Engineer: The target is a thiolase N-terminal domain-containing protein from Nitrososphaerota.

Target sequence: MIDLTIKISGTGFTKITDHWSKSLLDISVESAKQAISESNISPDMLIFANTLSSYSSSQENMSTIISEKLGLSNIDSFKIESSSCSGAMAVNVAHKLLSSNDIESVLVIGSEKMTDLSPSETIKATTLGESYEYTQFFGITMNSLYALFTRLYMENYNISSDDLSNFSVLSHKNSSSCKHAQFNREFSLDAINKSSIISSPLNMLNCSPIGDGSASVMLSKTNKSNFHDVNILSSISSNSSIDFYSRDNLLEFNSTANCLNKSLEKSKINLNDIDLLEVHDVVPAITANIIETMGFSDPGSATSDIISGKFDLNSKTSLSCSGGLKARGNPLSATGIYQIAEVTRQLQNRSHVDLQNKKIGLCHNMSGMDSNSVIHILGVAN

Starting binder: MKKSYEEFEELDLKNMTFSEVYKIARYLAKNGYSKEEINLFLKLYMVANGVDKSAKETVEKYKQ

Folding the sequences together gives this model.
Amino acid sequence: MIDLTIKISGTGFTKITDHWSKSLLDISVESAKQAISESNISPDMLIFANTLSSYSSSQENMSTIISEKLGLSNIDSFKIESSSCSGAMAVNVAHKLLSSNDIESVLVIGSEKMTDLSPSETIKATTLGESYEYTQFFGITMNSLYALFTRLYMENYNISSDDLSNFSVLSHKNSSSCKHAQFNREFSLDAINKSSIISSPLNMLNCSPIGDGSASVMLSKTNKSNFHDVNILSSISSNSSIDFYSRDNLLEFNSTANCLNKSLEKSKINLNDIDLLEVHDVVPAITANIIETMGFSDPGSATSDIISGKFDLNSKTSLSCSGGLKARGNPLSATGIYQIAEVTRQLQNRSHVDLQNKKIGLCHNMSGMDSNSVIHILGVAN
Amino acid sequence: MKKSYEEFEELDLKNMTFSEVYKIARYLAKNGYSKEEINLFLKLYMVANGVDKSAKETVEKYKQ
């Protein structure tokens, strides 16, 4: 039988870290070469997911520069920006192009070089995806917004910030042997809770770290790799209000909810079919609310479900098998492509942990306070 | 803006929950307060509760 589904036929990524000796171009080429080599495919198009190259690297037109360095000057290329969900959005667009055109393959590259910025520039850069009129102009930081959300979540469900730290414990446990993770060691609950306050009540070790990273995936109609097929069962995006203050209930992540519902309908699976879960786990309360919004936990129950082991590596649905944004790291626009590459490798049984019998993975990439979300459901072929 | 600052200073912000603060912020938005006034209110809360230490300079500009 000829399988006409769009596949992830190659993956590549760098370690997420401070790449002091490498440029944005260097890390982009590194991940891209891995994906090209794995896929055994020369791509027909190149899409670059990036939010900050003009700001951090004084460089527009990065897709052309990357294409030239890869020896691909003859293919079409362009950049996509959708804030923190640029990576998953680029894959969504690539999937649409492959589904509706005569092209056979698209290389998607996501990269950020955060260490080209000073500390003050980094703080500003992380807020660029928020409303200028309500957030940026008044100097509100992204961590402050996460702290306000955390307060709301704690108040609404009577959950302590100390208990929320169990999300970070799980992430670090899962990343502890992951070579490409920014933090590849365990932290105890006590160590996390004693870490310095960034924005009350958020501790330093509960915040996703900022670092440099690049990830690449080859999307294609055929699989020429040495690894079994991983199919894109659905690729769905959804938007909600960017305005933090305009929502009736900030806990209602409507873009995530709508995106999930459409994704399950398109892929023709039930929520209980999901074996691997990558979500935009930027801070514990956001993660809890995403998991609850998706229906993996009852409202207010995600923390107790984490503590009881419901999302452990050996459980039916394994959360953040390489540490998620929390421990693997969060290189902004690259993050969505890291998620897809991670789940692809996990479904191919080539991750740092034994994940046998995992057949379906979900990747959730989000911007801001749920202003944009993109969900990919990936599955192994029979 | 000075009048709004005086009104907001009368609230016991450090003893308020963010749930209460968010409801007030939405009330201000629905009742003709400017974006600047709404953000002043939120920054006063953030300063009072250690959420955003860098907001202190912005708050001080409206005390005059």

Analyst: Every structure and binding outcome here is a computational prediction, not a measurement.

Engineer: Is complex formation favoured or disfavoured by the binder changes Glu36Ile and Asn49Trp?

Analyst: Strongly disfavoured, in the prediction. In the starting design, both sit in helix 3: Glu36 rests against target Phe138, and Asn49 makes a backbone hydrogen bond with target Arg151. The variant has no reliable pose, so neither change can be singled out.

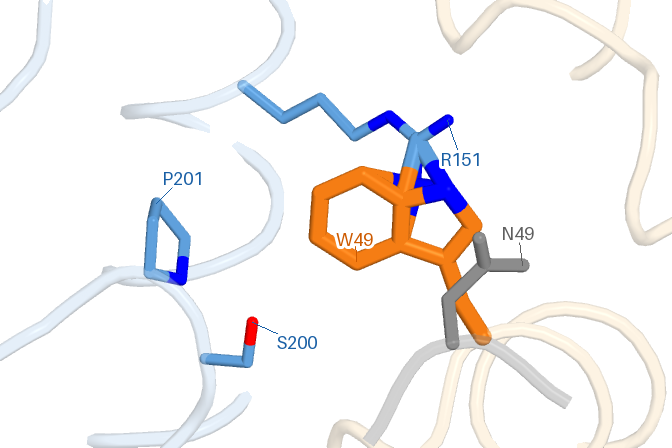
Asn49Trp near target Arg151, Ser200 and Pro201, with the old side chain gray, the new one orange and the target blue. Here and below, any dashes link polar atoms that lie close in one sampled model; the discussion ignores those that don't recur across predictions.

Engineer: Would you label Phe18Tyr with Asp52Ser beneficial, detrimental or neutral?

Analyst: Predicted to be highly detrimental. Phe18, in helix 2, lies against target Leu148 and Leu152, while the loop residue Asp52 touches target Ser144. A hydroxyl may be unwelcome beside those leucines, but with two changes and no trustworthy pose, that is only an inference.

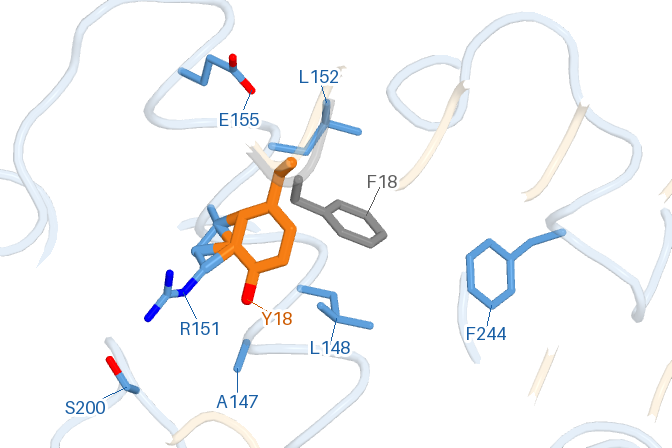
Phe18Tyr among target Leu148, Leu152 and Glu155.

Engineer: Ser19Thr: keep or toss, binding-wise?

Analyst: Keep; predicted binding improves, and this becomes the incumbent. Both residues hydrogen-bond to target Glu155 from helix 2, through backbone and side chain. Threonine retains the hydroxyl and adds a methyl, but the unchanged contacts don't explain the gain.

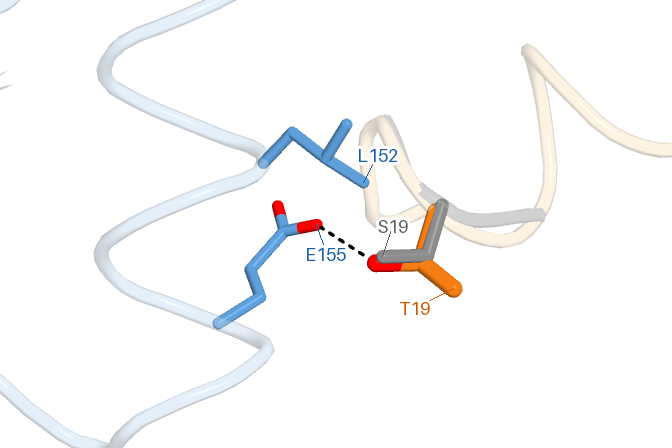
Ser19Thr beside target Leu152 and Glu155.

Engineer: Do Arg26Glu and Asn49Arg favour or disfavour the complex?

Analyst: They are predicted to disfavour it heavily, leaving no dependable pose. Arg26, in helix 2, forms a salt bridge with target Asp248 and a hydrogen bond to the backbone of target Arg247. Glutamate would put negative charge by that aspartate, and Arg49 positive charge near target Arg151. Either could hurt.

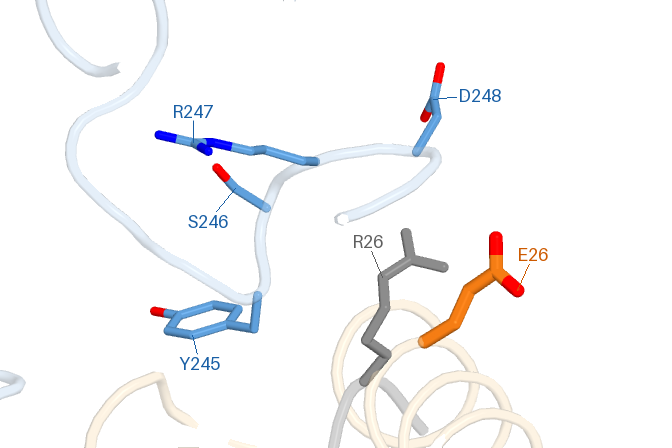
Arg26Glu by target Arg247 and Asp248.

Engineer: Which label fits Lys35Met?

Analyst: Neutral, as modelled, so the incumbent stays. This helix 3 position gives up a salt bridge with target Glu133, keeps touching target Tyr134, and gains packing on target Phe138 and Tyr245. Binder Phe18 and Lys43 each lose some packing. The gains and losses plausibly cancel.

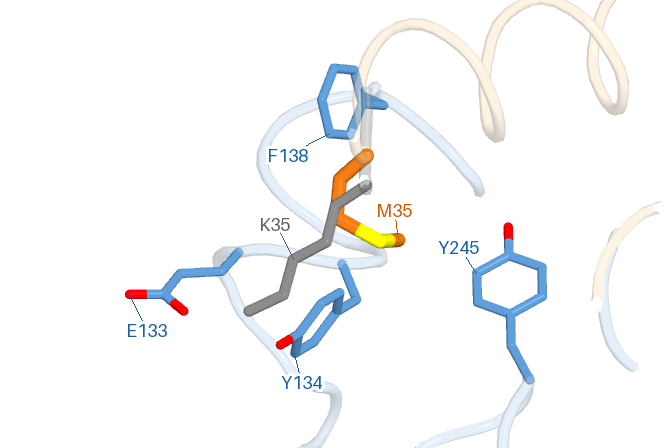
Lys35Met near target Glu133, Tyr134, Phe138 and Tyr245.

Engineer: Keep or toss Lys43Asn with Gly50Ser?

Analyst: Toss; predicted binding worsens. Lys43, in helix 3, lies along target Phe138 and Ile140 and hydrogen-bonds to the former's backbone; asparagine hardly reaches either. In the following loop, Gly50 has a backbone hydrogen bond with target Ser200, which serine only grazes. The pairing hides which loss matters.

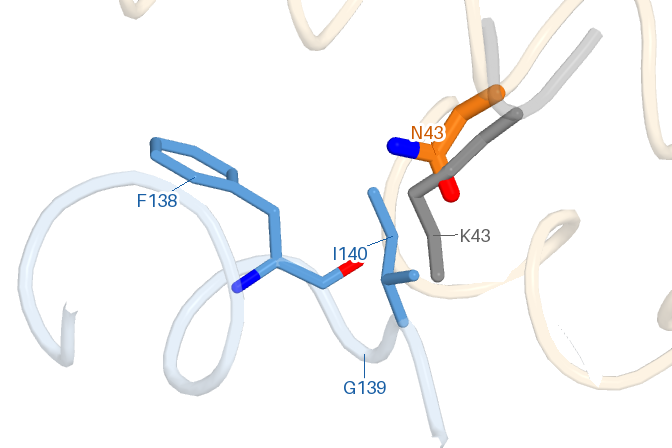
Lys43Asn beside target Phe138, Gly139 and Ile140.

Engineer: Is association favoured by Leu42Glu and Val51Ala?

Analyst: It is computed to be strongly disfavoured, with no credible pose. Leu42, in helix 3, contacts target Tyr245, and the loop residue Val51 nestles against target Ser144, Leu148 and Arg151. Adding charge at one nonpolar contact and shrinking another could each be costly.

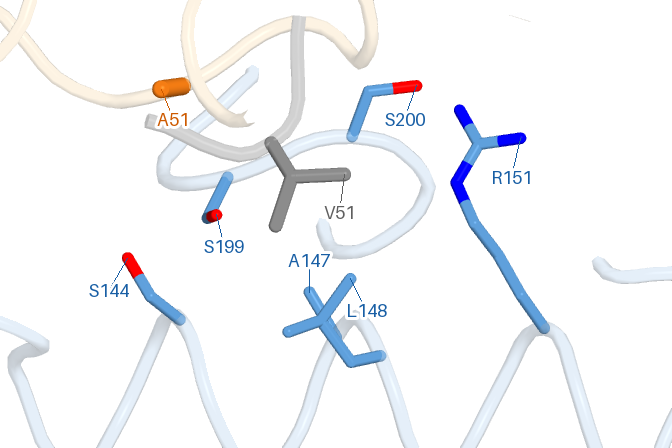
Val51Ala among target Ser144, Leu148 and Arg151.

Engineer: Is Arg26Phe beneficial, detrimental or neutral?

Analyst: Severely detrimental in the prediction, which no longer places the binder reliably. Phenylalanine can neither pair with target Asp248 nor donate a side-chain hydrogen bond to target Arg247's backbone. This change stands alone, which suggests arginine's polar chemistry matters here and bulk is no substitute.

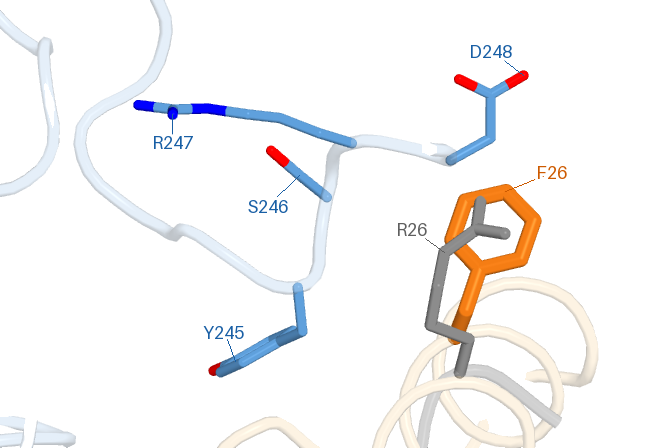
Arg26Phe by the target loop from Tyr245 to Asp248.

Engineer: Do we keep or toss Lys35Asn with Asn49Lys?

Analyst: Toss; expected binding is far worse. Asn35 still touches target Tyr134 but loses the salt bridge to target Glu133. Lys49 trades the backbone hydrogen bond with target Arg151 for a positive charge close to it. Since Lys35Met loses the same bridge harmlessly, repulsion is the likelier culprit, though it isn't isolated.

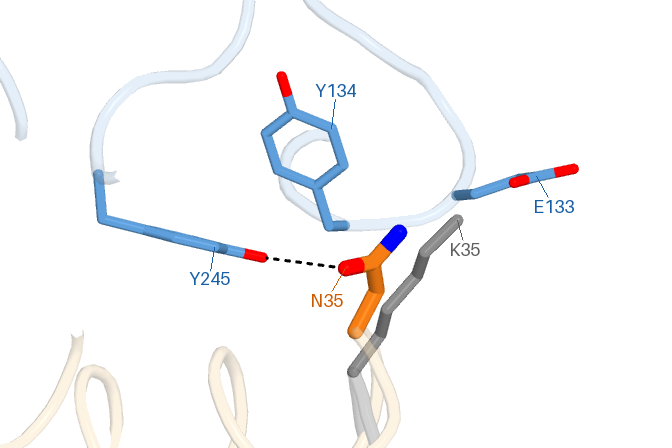
Lys35Asn near target Glu133, Tyr134 and Tyr245.

Engineer: Does Val51Gln favour or disfavour complex formation?

Analyst: It strongly disfavours it, by prediction. Glutamine finds a hydrogen bond to target Ser200's backbone, but loses valine's packing on target Ser144 and Leu148 and its backbone bonds to target Ser144 and Ser199. Binder Leu42 and Asn49 lose contacts too. The site seems to need a snug nonpolar group.

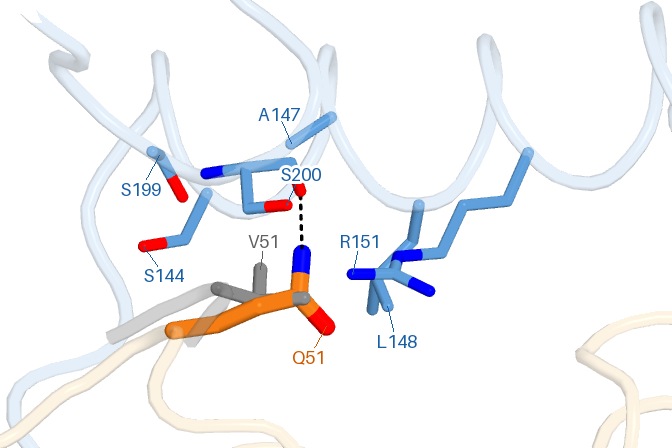
Val51Gln among target Ser144, Leu148, Arg151 and Ser200.

Engineer: How would you label Phe18His with Leu42Arg?

Analyst: Very detrimental, as predicted, and without a convincing pose. Phe18's contact with target Leu148 and Leu152 is hydrophobic, as is Leu42's with target Tyr245. Both replacements are more polar and probably harder to bury, though their effects can't be separated.

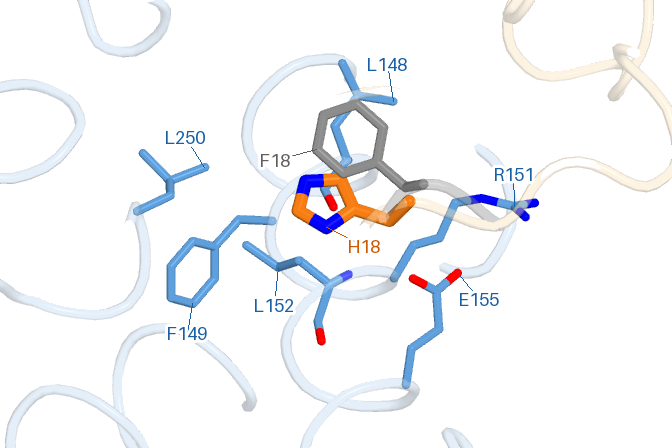
Phe18His near target Leu148, Leu152 and Glu155, with the variant laid onto the incumbent's pose.

Engineer: Phe18Leu with Arg26Glu: keep or toss?

Analyst: Toss; modelled binding falls sharply and the pose is uncertain. Leucine offers the target's leucines less surface than phenylalanine, and glutamate again faces target Asp248. Losing Arg26 could account for everything, so this says little about Leu18.

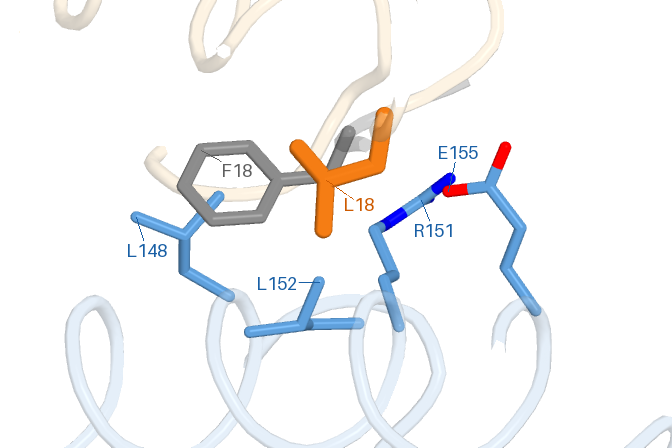
Phe18Leu beside target Leu148 and Leu152.

Engineer: Is the complex favoured or disfavoured by Asn39Met and Lys43Ala?

Analyst: Favoured in the prediction, making this the incumbent. In helix 3, Met39 drops asparagine's hydrogen bond to target Tyr134's backbone, keeps packing on target Tyr134 and Phe138, and reaches target Tyr245. Ala43 retains only a contact with target Phe138. Elsewhere, binder Leu42 meets target Phe244, and binder Asp52 hydrogen-bonds to target Thr141 and Ser144. Flexible, nonpolar methionine plausibly suits these aromatic rings, though credit belongs to the pair. Lys43's hydrogen bond appears dispensable.

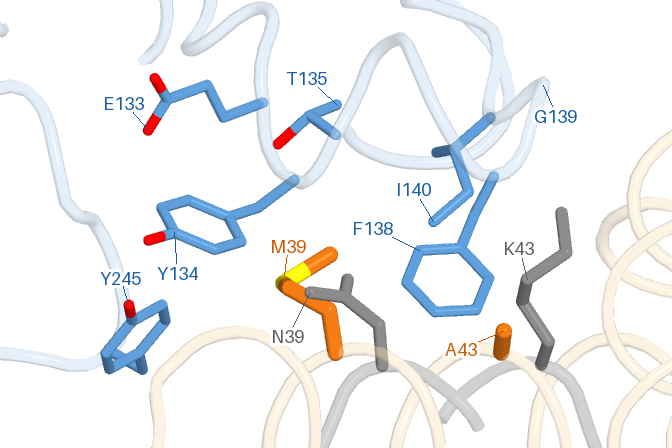
Asn39Met and Lys43Ala near target Tyr134, Phe138, Ile140 and Tyr245.

Engineer: Beneficial, detrimental or neutral for Ala55Phe with Val59Asn?

Analyst: Predicted to be very detrimental. Both are in helix 4. Ala55 only skims target Phe138 and Ile140, whereas phenylalanine packs against target Gly139 and Ile140. Asn59, however, loses valine's contact with target Phe138, and binder Val51 loses its backbone bond to target Ser144. Lost packing or the ring's bulk could be responsible.

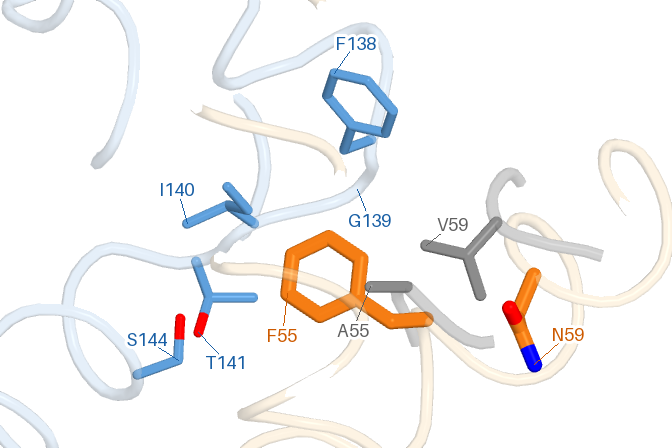
Ala55Phe and Val59Asn near target Phe138, Gly139 and Ile140.

Engineer: For binding, keep or toss Tyr22Val with Met46Leu?

Analyst: Toss; it is expected to weaken. Tyr22, in helix 2, hydrogen-bonds to the backbone of target Phe244 and Arg247 and packs on target Phe244, Tyr245 and Leu250. Valine retains only the Leu250 contact, and binder Arg26 loses its salt bridge. Leu46, in helix 3, keeps methionine's contacts with target Ile140 and Leu148, so the missing tyrosine is the likelier cause.

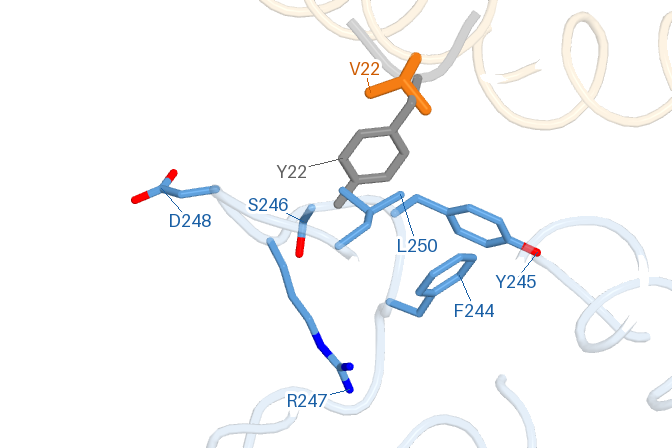
Tyr22Val beside target Phe244, Tyr245, Arg247 and Leu250.

Engineer: Do Leu42Phe and Ala55Leu favour or disfavour formation of the complex?

Analyst: They are predicted to favour it, so this becomes the incumbent. Leu42 touches target Phe244, while Phe42 spans both target Phe244 and Tyr245. Leu55 settles against target Gly139. Binder Lys30 gains a salt bridge with target Asp248, although binder residues 50 to 52 lose some hydrogen bonds. Broader nonpolar packing may outweigh that loss, but neither change is isolated.

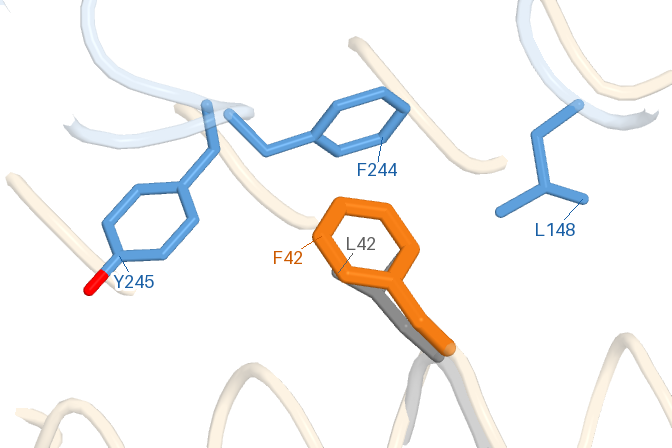
Leu42Phe near target Leu148, Phe244 and Tyr245.

Engineer: Which design is best overall?

Analyst: That one, carrying Ser19Thr, Asn39Met, Leu42Phe, Lys43Ala and Ala55Leu. Its predicted binding is far better than the starting design's, with a confidently modelled interface.

Final binder: MKKSYEEFEELDLKNMTFTEVYKIARYLAKNGYSKEEIMLFFALYMVANGVDKSLKETVEKYKQ

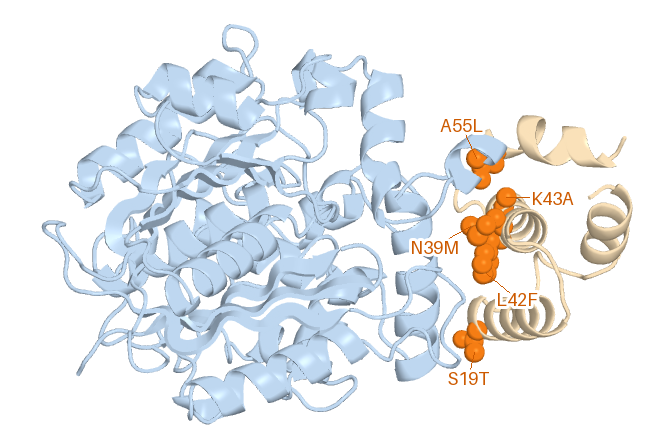
The whole final complex, with the target pale blue, the binder pale orange and side chains that differ from the start as orange spheres.

Engineer: What does this target want from a binder?

Analyst: The predictions favour nonpolar packing flanked by specific polar contacts. For packing, they favour binder Met39 and Phe42 against the target's aromatic patch of Tyr134, Phe138, Phe244 and Tyr245, and binder Phe18, Met46 and Val51 around target Leu148. Alanine suffices at binder position 43, and leucine fits at 55.

For polar contacts, they favour binder Thr19 at target Glu155, and binder Tyr22 and Arg26 bonding to the target backbone around Arg247, with the arginine also pairing with target Asp248. Binder position 35 accepts lysine or methionine.

The clearest things to avoid are losing Arg26 and putting glutamine in place of Val51. Paired changes also argue, less firmly, against added polarity at binder position 18, charge at 42, a small residue at 22, and bulky or positive side chains at 49, beside target Arg151.